# Editing a minibinder against a DUF5666 domain-containing protein

The target was a DUF5666 domain-containing protein from a Verrucomicrobiota bacterium.

Target sequence: MVAPLAFAQTKKTKVQQTTATQPAATTATATSSIAGTVRKYEPGKTMLIDSTQGALSFALGADARIVDNAGNAVTSPLKPGERVRVYYAGTNQNRTVARLVVED

Starting binder: SNTDTLIAVVDLGNDVFQGEISPEEAVRQFDEWARRNGLPEDSRVFRRARADLIRLARAADYYRKRGLQEAFNRTHKRTIDEMIRFFEEEEAQ

A model of the two together, with the target as the first chain:
């Protein structure tokens, strides 16, 4: 076989090198951000937004911080129509949210 | 889940618009995804999502070749709206 790829699954070909000393270094150094409007939201799993780059999907990892504009944690599920700015790492189908700010 | 199916279609449409795969390859990948995720090929969800993907992928390829990002965005959003409505109707039964 050769197959590959659980399309919707997490890719698992990551090189792990170290351990330990980690807090800020691994926290979610987002390489990109984009604003959009929530279309679907499944807490702890996935989010779909509409954006100027089309509809984009994101994985919500355990480390994702979801906050409002004041910096307060948002614990309720986001609803369709809410505006957000998503800070994430990765590209294409492998976007993982580091931080999500609910705007407005 | 229906959300996972929606996301699969959304992501494959994006891959076609970005030139990473052809429309035909997008459909093959969807079929494989459905088998891996237990979405029966004879289900209404599979049939509808596949038909939507075929149309979306052909449009994505057309718009990609012309650099028409806004047209792709509108088609992508329309596909999502129609699929969400379909799934909501299925779940209400």

All structures and binding effects here were computed, and would need experiments to confirm them.

## Helix 4 and the edge near target N92 and Q93

If the binder was edited by H76Y, it was predicted to bind far less strongly. H76, on helix 4, had rested against target A55 and hydrogen-bonded to its backbone. The mutant could not be placed reliably on the target, so I can only infer that tyrosine was too bulky for this close approach to a strand.

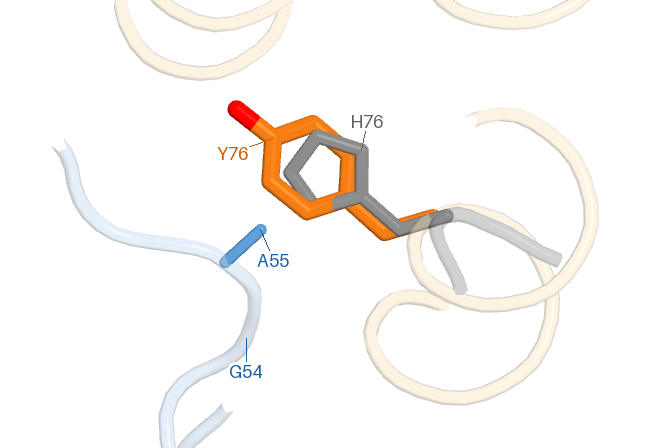
H76Y beside target G54 and A55, with the old side chain in gray, the new one in orange and target residues in blue. These views use one predicted model apiece and draw its polar contacts as dashes; some don't hold up in repeat predictions, and the text doesn't count them.

Following E20D, the binder was predicted to bind about as strongly as before. This loop residue only grazed target N92 with either acid, so shortening it had little to disturb.

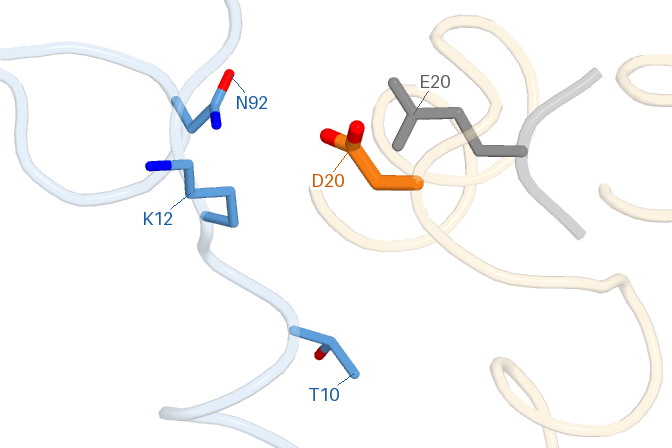
E20D with target T10, K12 and N92.

D15P was assessed next, and in the prediction it performed like the parent sequence, meaning the best design so far. D15, on helix 1, had packed against target Q93 and hydrogen-bonded to it. Proline hardly reached Q93, and binder V10 lost its packing on target L48. Proline usually strains a helix too, and the contacts did not explain why it was tolerated.

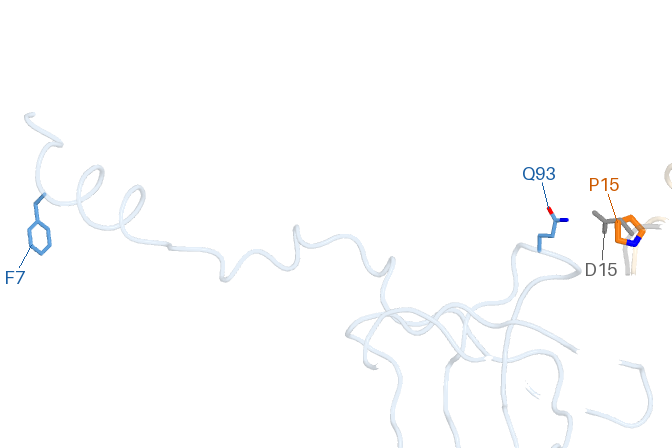
D15P with target F7 and Q93.

With I80E, the binder was expected to bind far less avidly. I80, on helix 4, had lightly touched target R39, L48, D50 and A55, and the mutant gave no trustworthy complex. Glutamate probably put a poorly hydrated charge between nonpolar groups and the target's acidic D50.

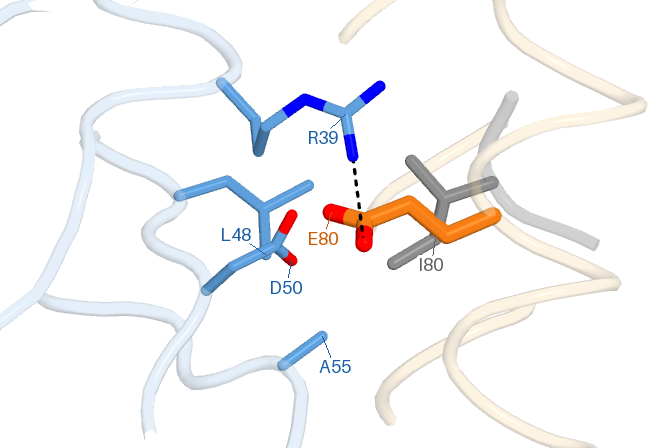
I80E with target R39, L48, D50 and A55.

Bearing the K77S substitution, the binder was predicted to bind more strongly. The helix 4 lysine had only brushed target R39 and D50, whereas serine hydrogen-bonded to R39. A small neutral side chain plausibly let that arginine approach without meeting another positive charge. This mutant became the parent sequence.

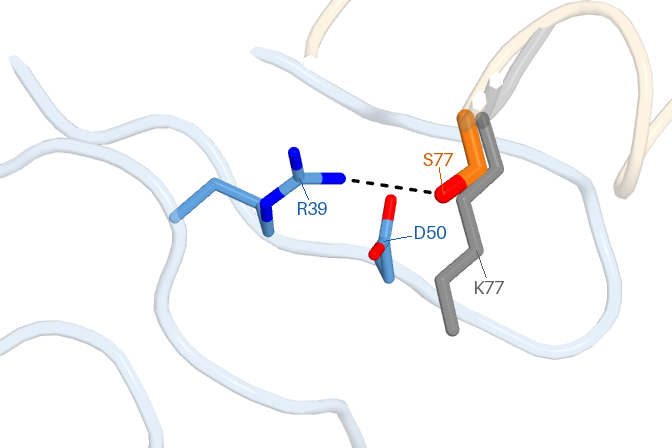
K77S with target R39 and D50.

Put simply, H76Q made the modelled binder stick more tightly, and it was carried forward alongside K77S. Glutamine kept histidine's packing on target A55 and the hydrogen bond to its backbone, while binder I80 stopped packing on target L48. Those contacts did not account for the gain, though a flexible amide may have met the strand more comfortably than the ring of histidine or tyrosine.

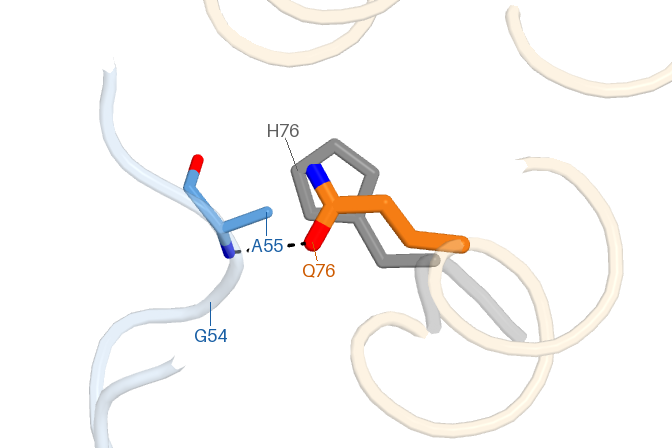
H76Q with target G54 and A55.

## Helix 1, the following loop and helix 3

If D52F was added, the binder was expected to bind just about as strongly. Neither aspartate nor phenylalanine at this helix 3 position made lasting contact with the target, so the added hydrophobic surface had no partner there.

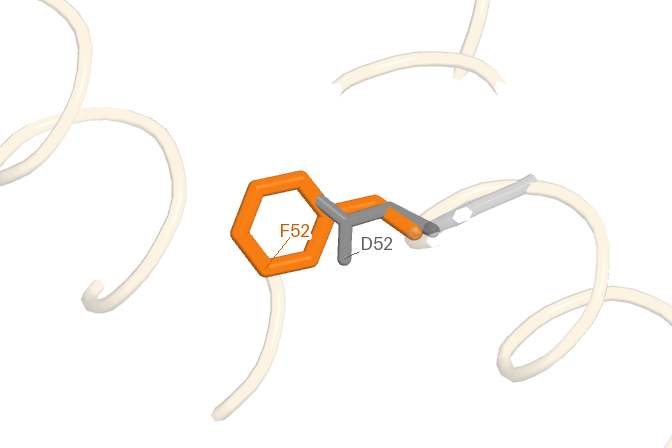
D52F, with no target residue near enough to draw.

Following T3R, predicted binding was far weaker. T3, at the start of helix 1, had packed against target E42 and hydrogen-bonded to it. Arginine might seem a natural partner for that acid, but it lost the hydrogen bond and brought its charge near target K40. Binder L6 also came off target K40 and L48, while binder I7 moved from target T46 to L48 and S57. Repulsion and bulk had probably shifted the helix.

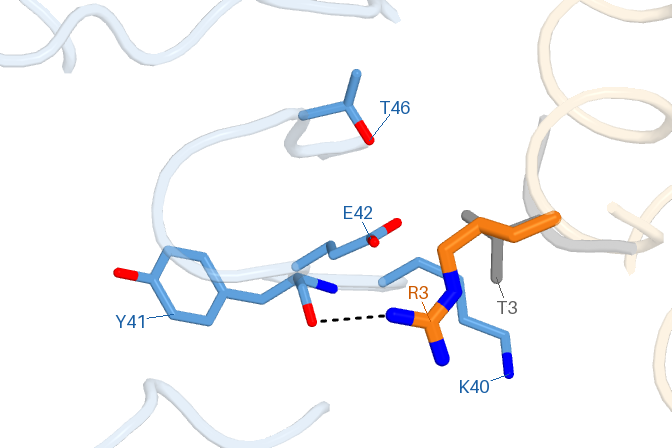
T3R with target K40, Y41, E42 and T46.

When D15M was assessed, its computed binding was about level with the parent sequence. Methionine replaced the hydrogen bond to target Q93 with packing, and binder I7 gained contact with target S57. Together with the proline mutant, this suggested that the aspartate's hydrogen bond was dispensable.

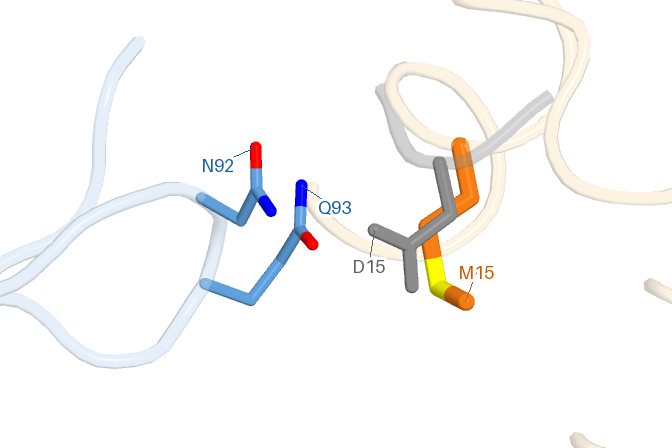
D15M with target N92 and Q93.

With E20D, now on top of K77S and H76Q, the binder was expected to bind much as before. Either loop side chain again only skimmed target N92, so the helix 4 edits had apparently given this position no new role.

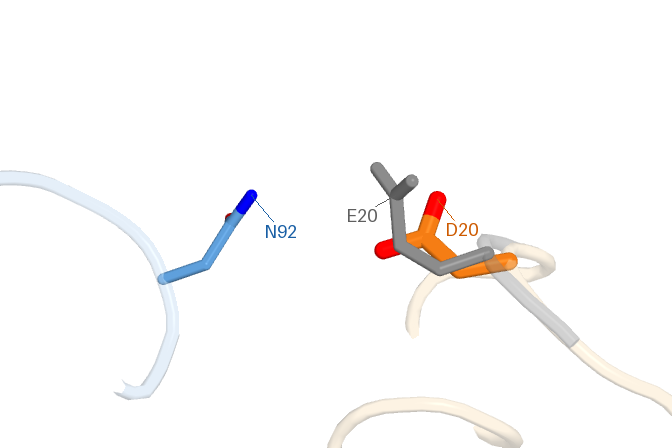
E20D with target N92.

Bearing I7A, the binder was predicted to bind less strongly. Isoleucine had packed from helix 1 onto target T46, but alanine scarcely reached T46 or S57. Binder L6 and I84 both lost their packing on target K40, and the hydrogen bond to target E42 passed from binder T3 to S1. New contacts from binder T3 and D4 to target T46 apparently could not replace the larger nonpolar side chain.

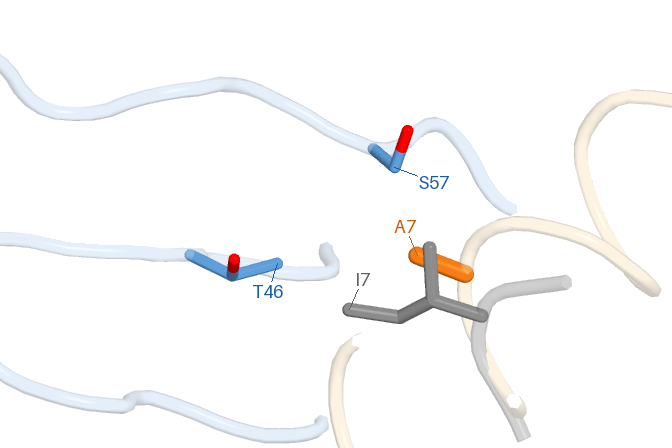
I7A with target T46 and S57.

In short, D4P left the modelled binder sticking about as tightly as before. D4 had formed a salt bridge with target K45 but also sat near the like-charged target E42, so losing both effects may have roughly cancelled out. Proline, often tolerated in a helix's first turn, made no persistent contact. Elsewhere, binder S1 gained a hydrogen bond to target E42, and binder I7 packed against target S57.

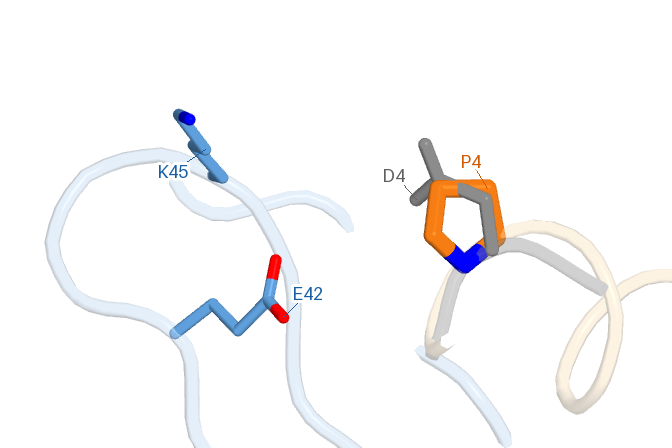
D4P with target E42 and K45.

If the edit was R47K, predicted binding stayed about the same. The swap kept a positive charge on helix 3, where neither side chain steadily engaged the target.

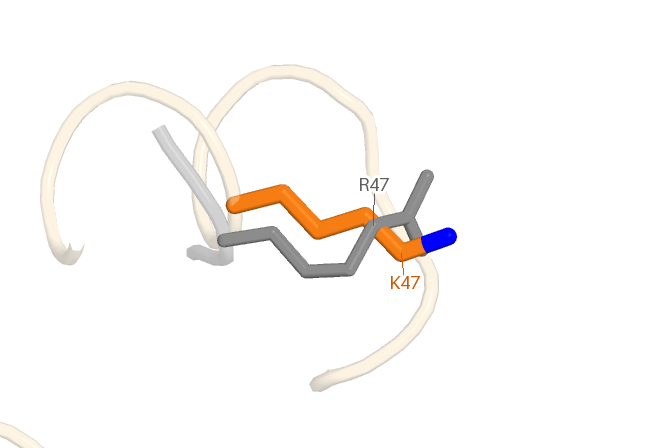
R47K, with no target residue close enough to show.

## Around target R39, A55 and the nearby loops

Following N14F, the binder was predicted to bind more weakly. N14, on helix 1, had hydrogen-bonded to the backbone of target A55, whereas phenylalanine lay against target L56. Binder Q69 gained a hydrogen bond to the backbone of target Q53, and binder I80 packed on target L48. These gains seemingly did not repay the loss of a polar partner for the strand.

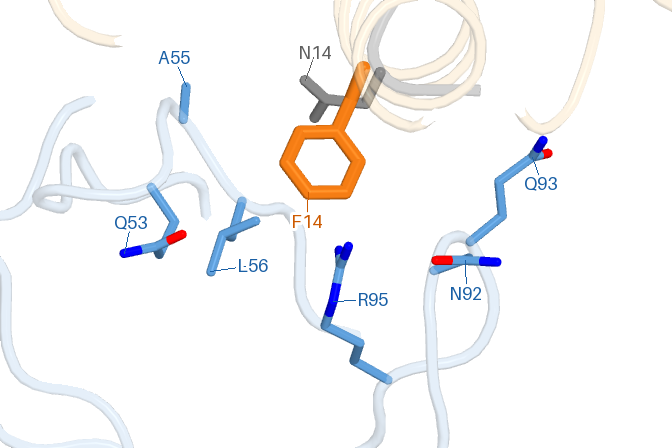
N14F with target Q53, A55, L56, N92, Q93 and R95.

On assessment, S77F fell far below the parent sequence in predicted binding. Serine had hydrogen-bonded to target R39 through both side-chain and backbone interactions, and the mutant had no dependable bound arrangement. Since serine had also beaten lysine, the likeliest reading was that this spot suited a small polar residue and that a ring crowded it.

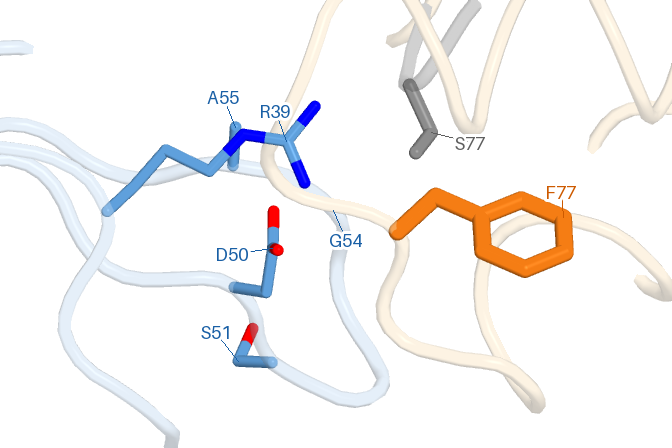
S77F laid onto the earlier design's pose, with target R39, D50, S51, G54 and A55.

With Q18P, the binder was expected to bind less avidly. Q18 had hydrogen-bonded to target Q93, and proline made no stable contact. Binder Q69 also left target Q53, and binder N73 lost its bond to the backbone of target G54. Lacking a backbone NH, proline may have distorted the end of helix 1 as well as removing a contact.

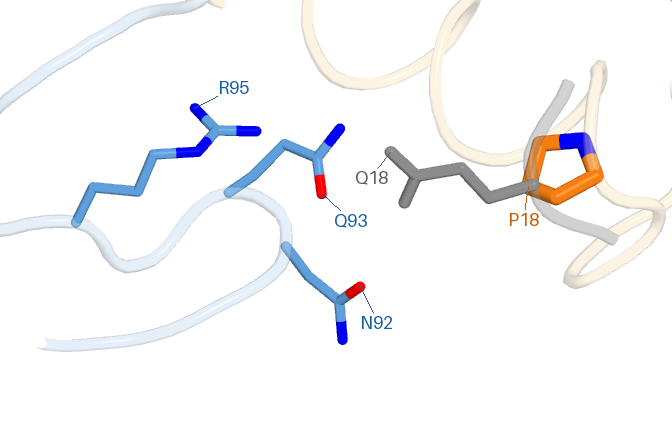
Q18P with target N92, Q93 and R95.

Bearing Q18R, the binder had roughly unchanged predicted strength. Arginine gave up target Q93 but packed on and hydrogen-bonded to target N92, which also gained a bond from binder E20. Its nearness to the positive target R95 may have offset any benefit. Unlike proline, it kept this position in touch with the target loop.

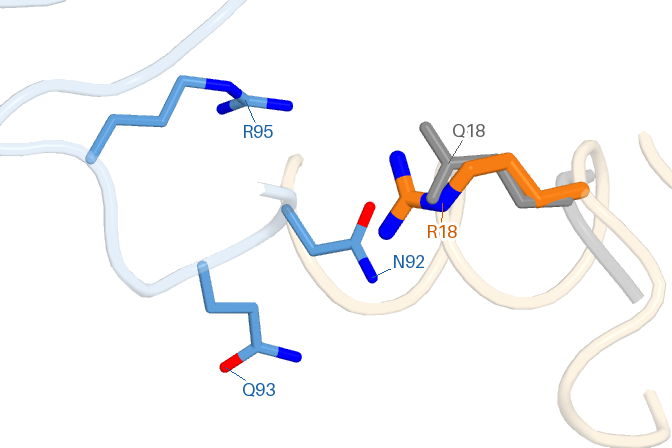
Q18R with target N92, Q93 and R95.

Put simply, Q69D left the binder sticking much as before in the prediction. Q69, on helix 4, had leaned on target Q53, and the shorter aspartate held no contact. Binder V10 lost its packing on target A55, and binder N73 its bond to the backbone of target G54. The same Q53 and G54 contacts had vanished with Q18P, so their loss alone probably did not explain that mutant's decline.

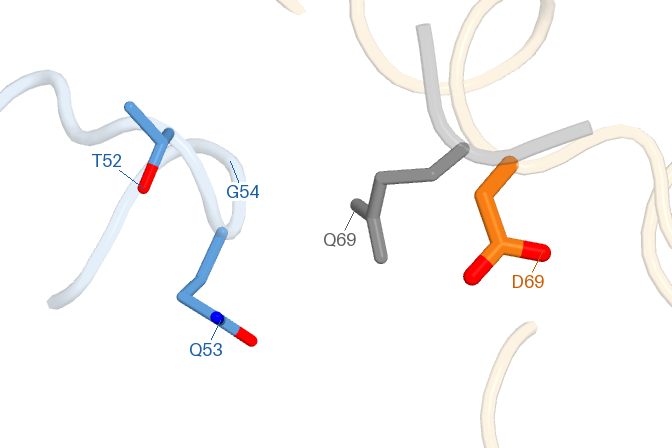
Q69D with target T52, Q53 and G54.

## The interface as a whole

The best design carried only K77S and H76Q. It was predicted to bind far better than the starting binder, with a confidently modelled interface.

Final binder: SNTDTLIAVVDLGNDVFQGEISPEEAVRQFDEWARRNGLPEDSRVFRRARADLIRLARAADYYRKRGLQEAFNRTQSRTIDEMIRFFEEEEAQ

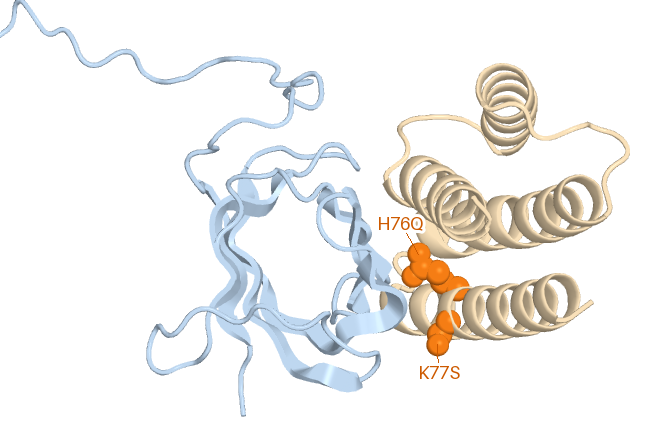
The final complex, with the target in pale blue, the binder in pale orange and the side chains changed by H76Q and K77S as orange spheres.

On binder helix 4, the predictions favored glutamine at 76 against target A55, a small polar serine at 77 for target R39, and nonpolar isoleucine over an acid at 80. Around them, binder N73 bonded to the backbone of target T52 and G54, binder D81 formed a salt bridge with target R39, and binder I84 packed on target K40, although those positions were never edited.

On binder helix 1, they favored a compact hydrogen-bonding residue at 3 for target E42, a substantial aliphatic side chain at 7 for target T46, an amide at 14 for the backbone of target A55, and a long polar residue at 18 for target N92 or Q93. Binder L6 and V10, also unedited, covered target L48. Binder positions 4, 15, 20, 47, 52 and 69 accepted the edits tried without clear gain or loss.

The predictions argued against aromatic replacements at binder positions 14, 76 and 77, alanine at 7 and proline at 18. They also disfavored arginine at 3, lysine at 77 and glutamate at 80, each of which put a charge at a position near a like charge on the target.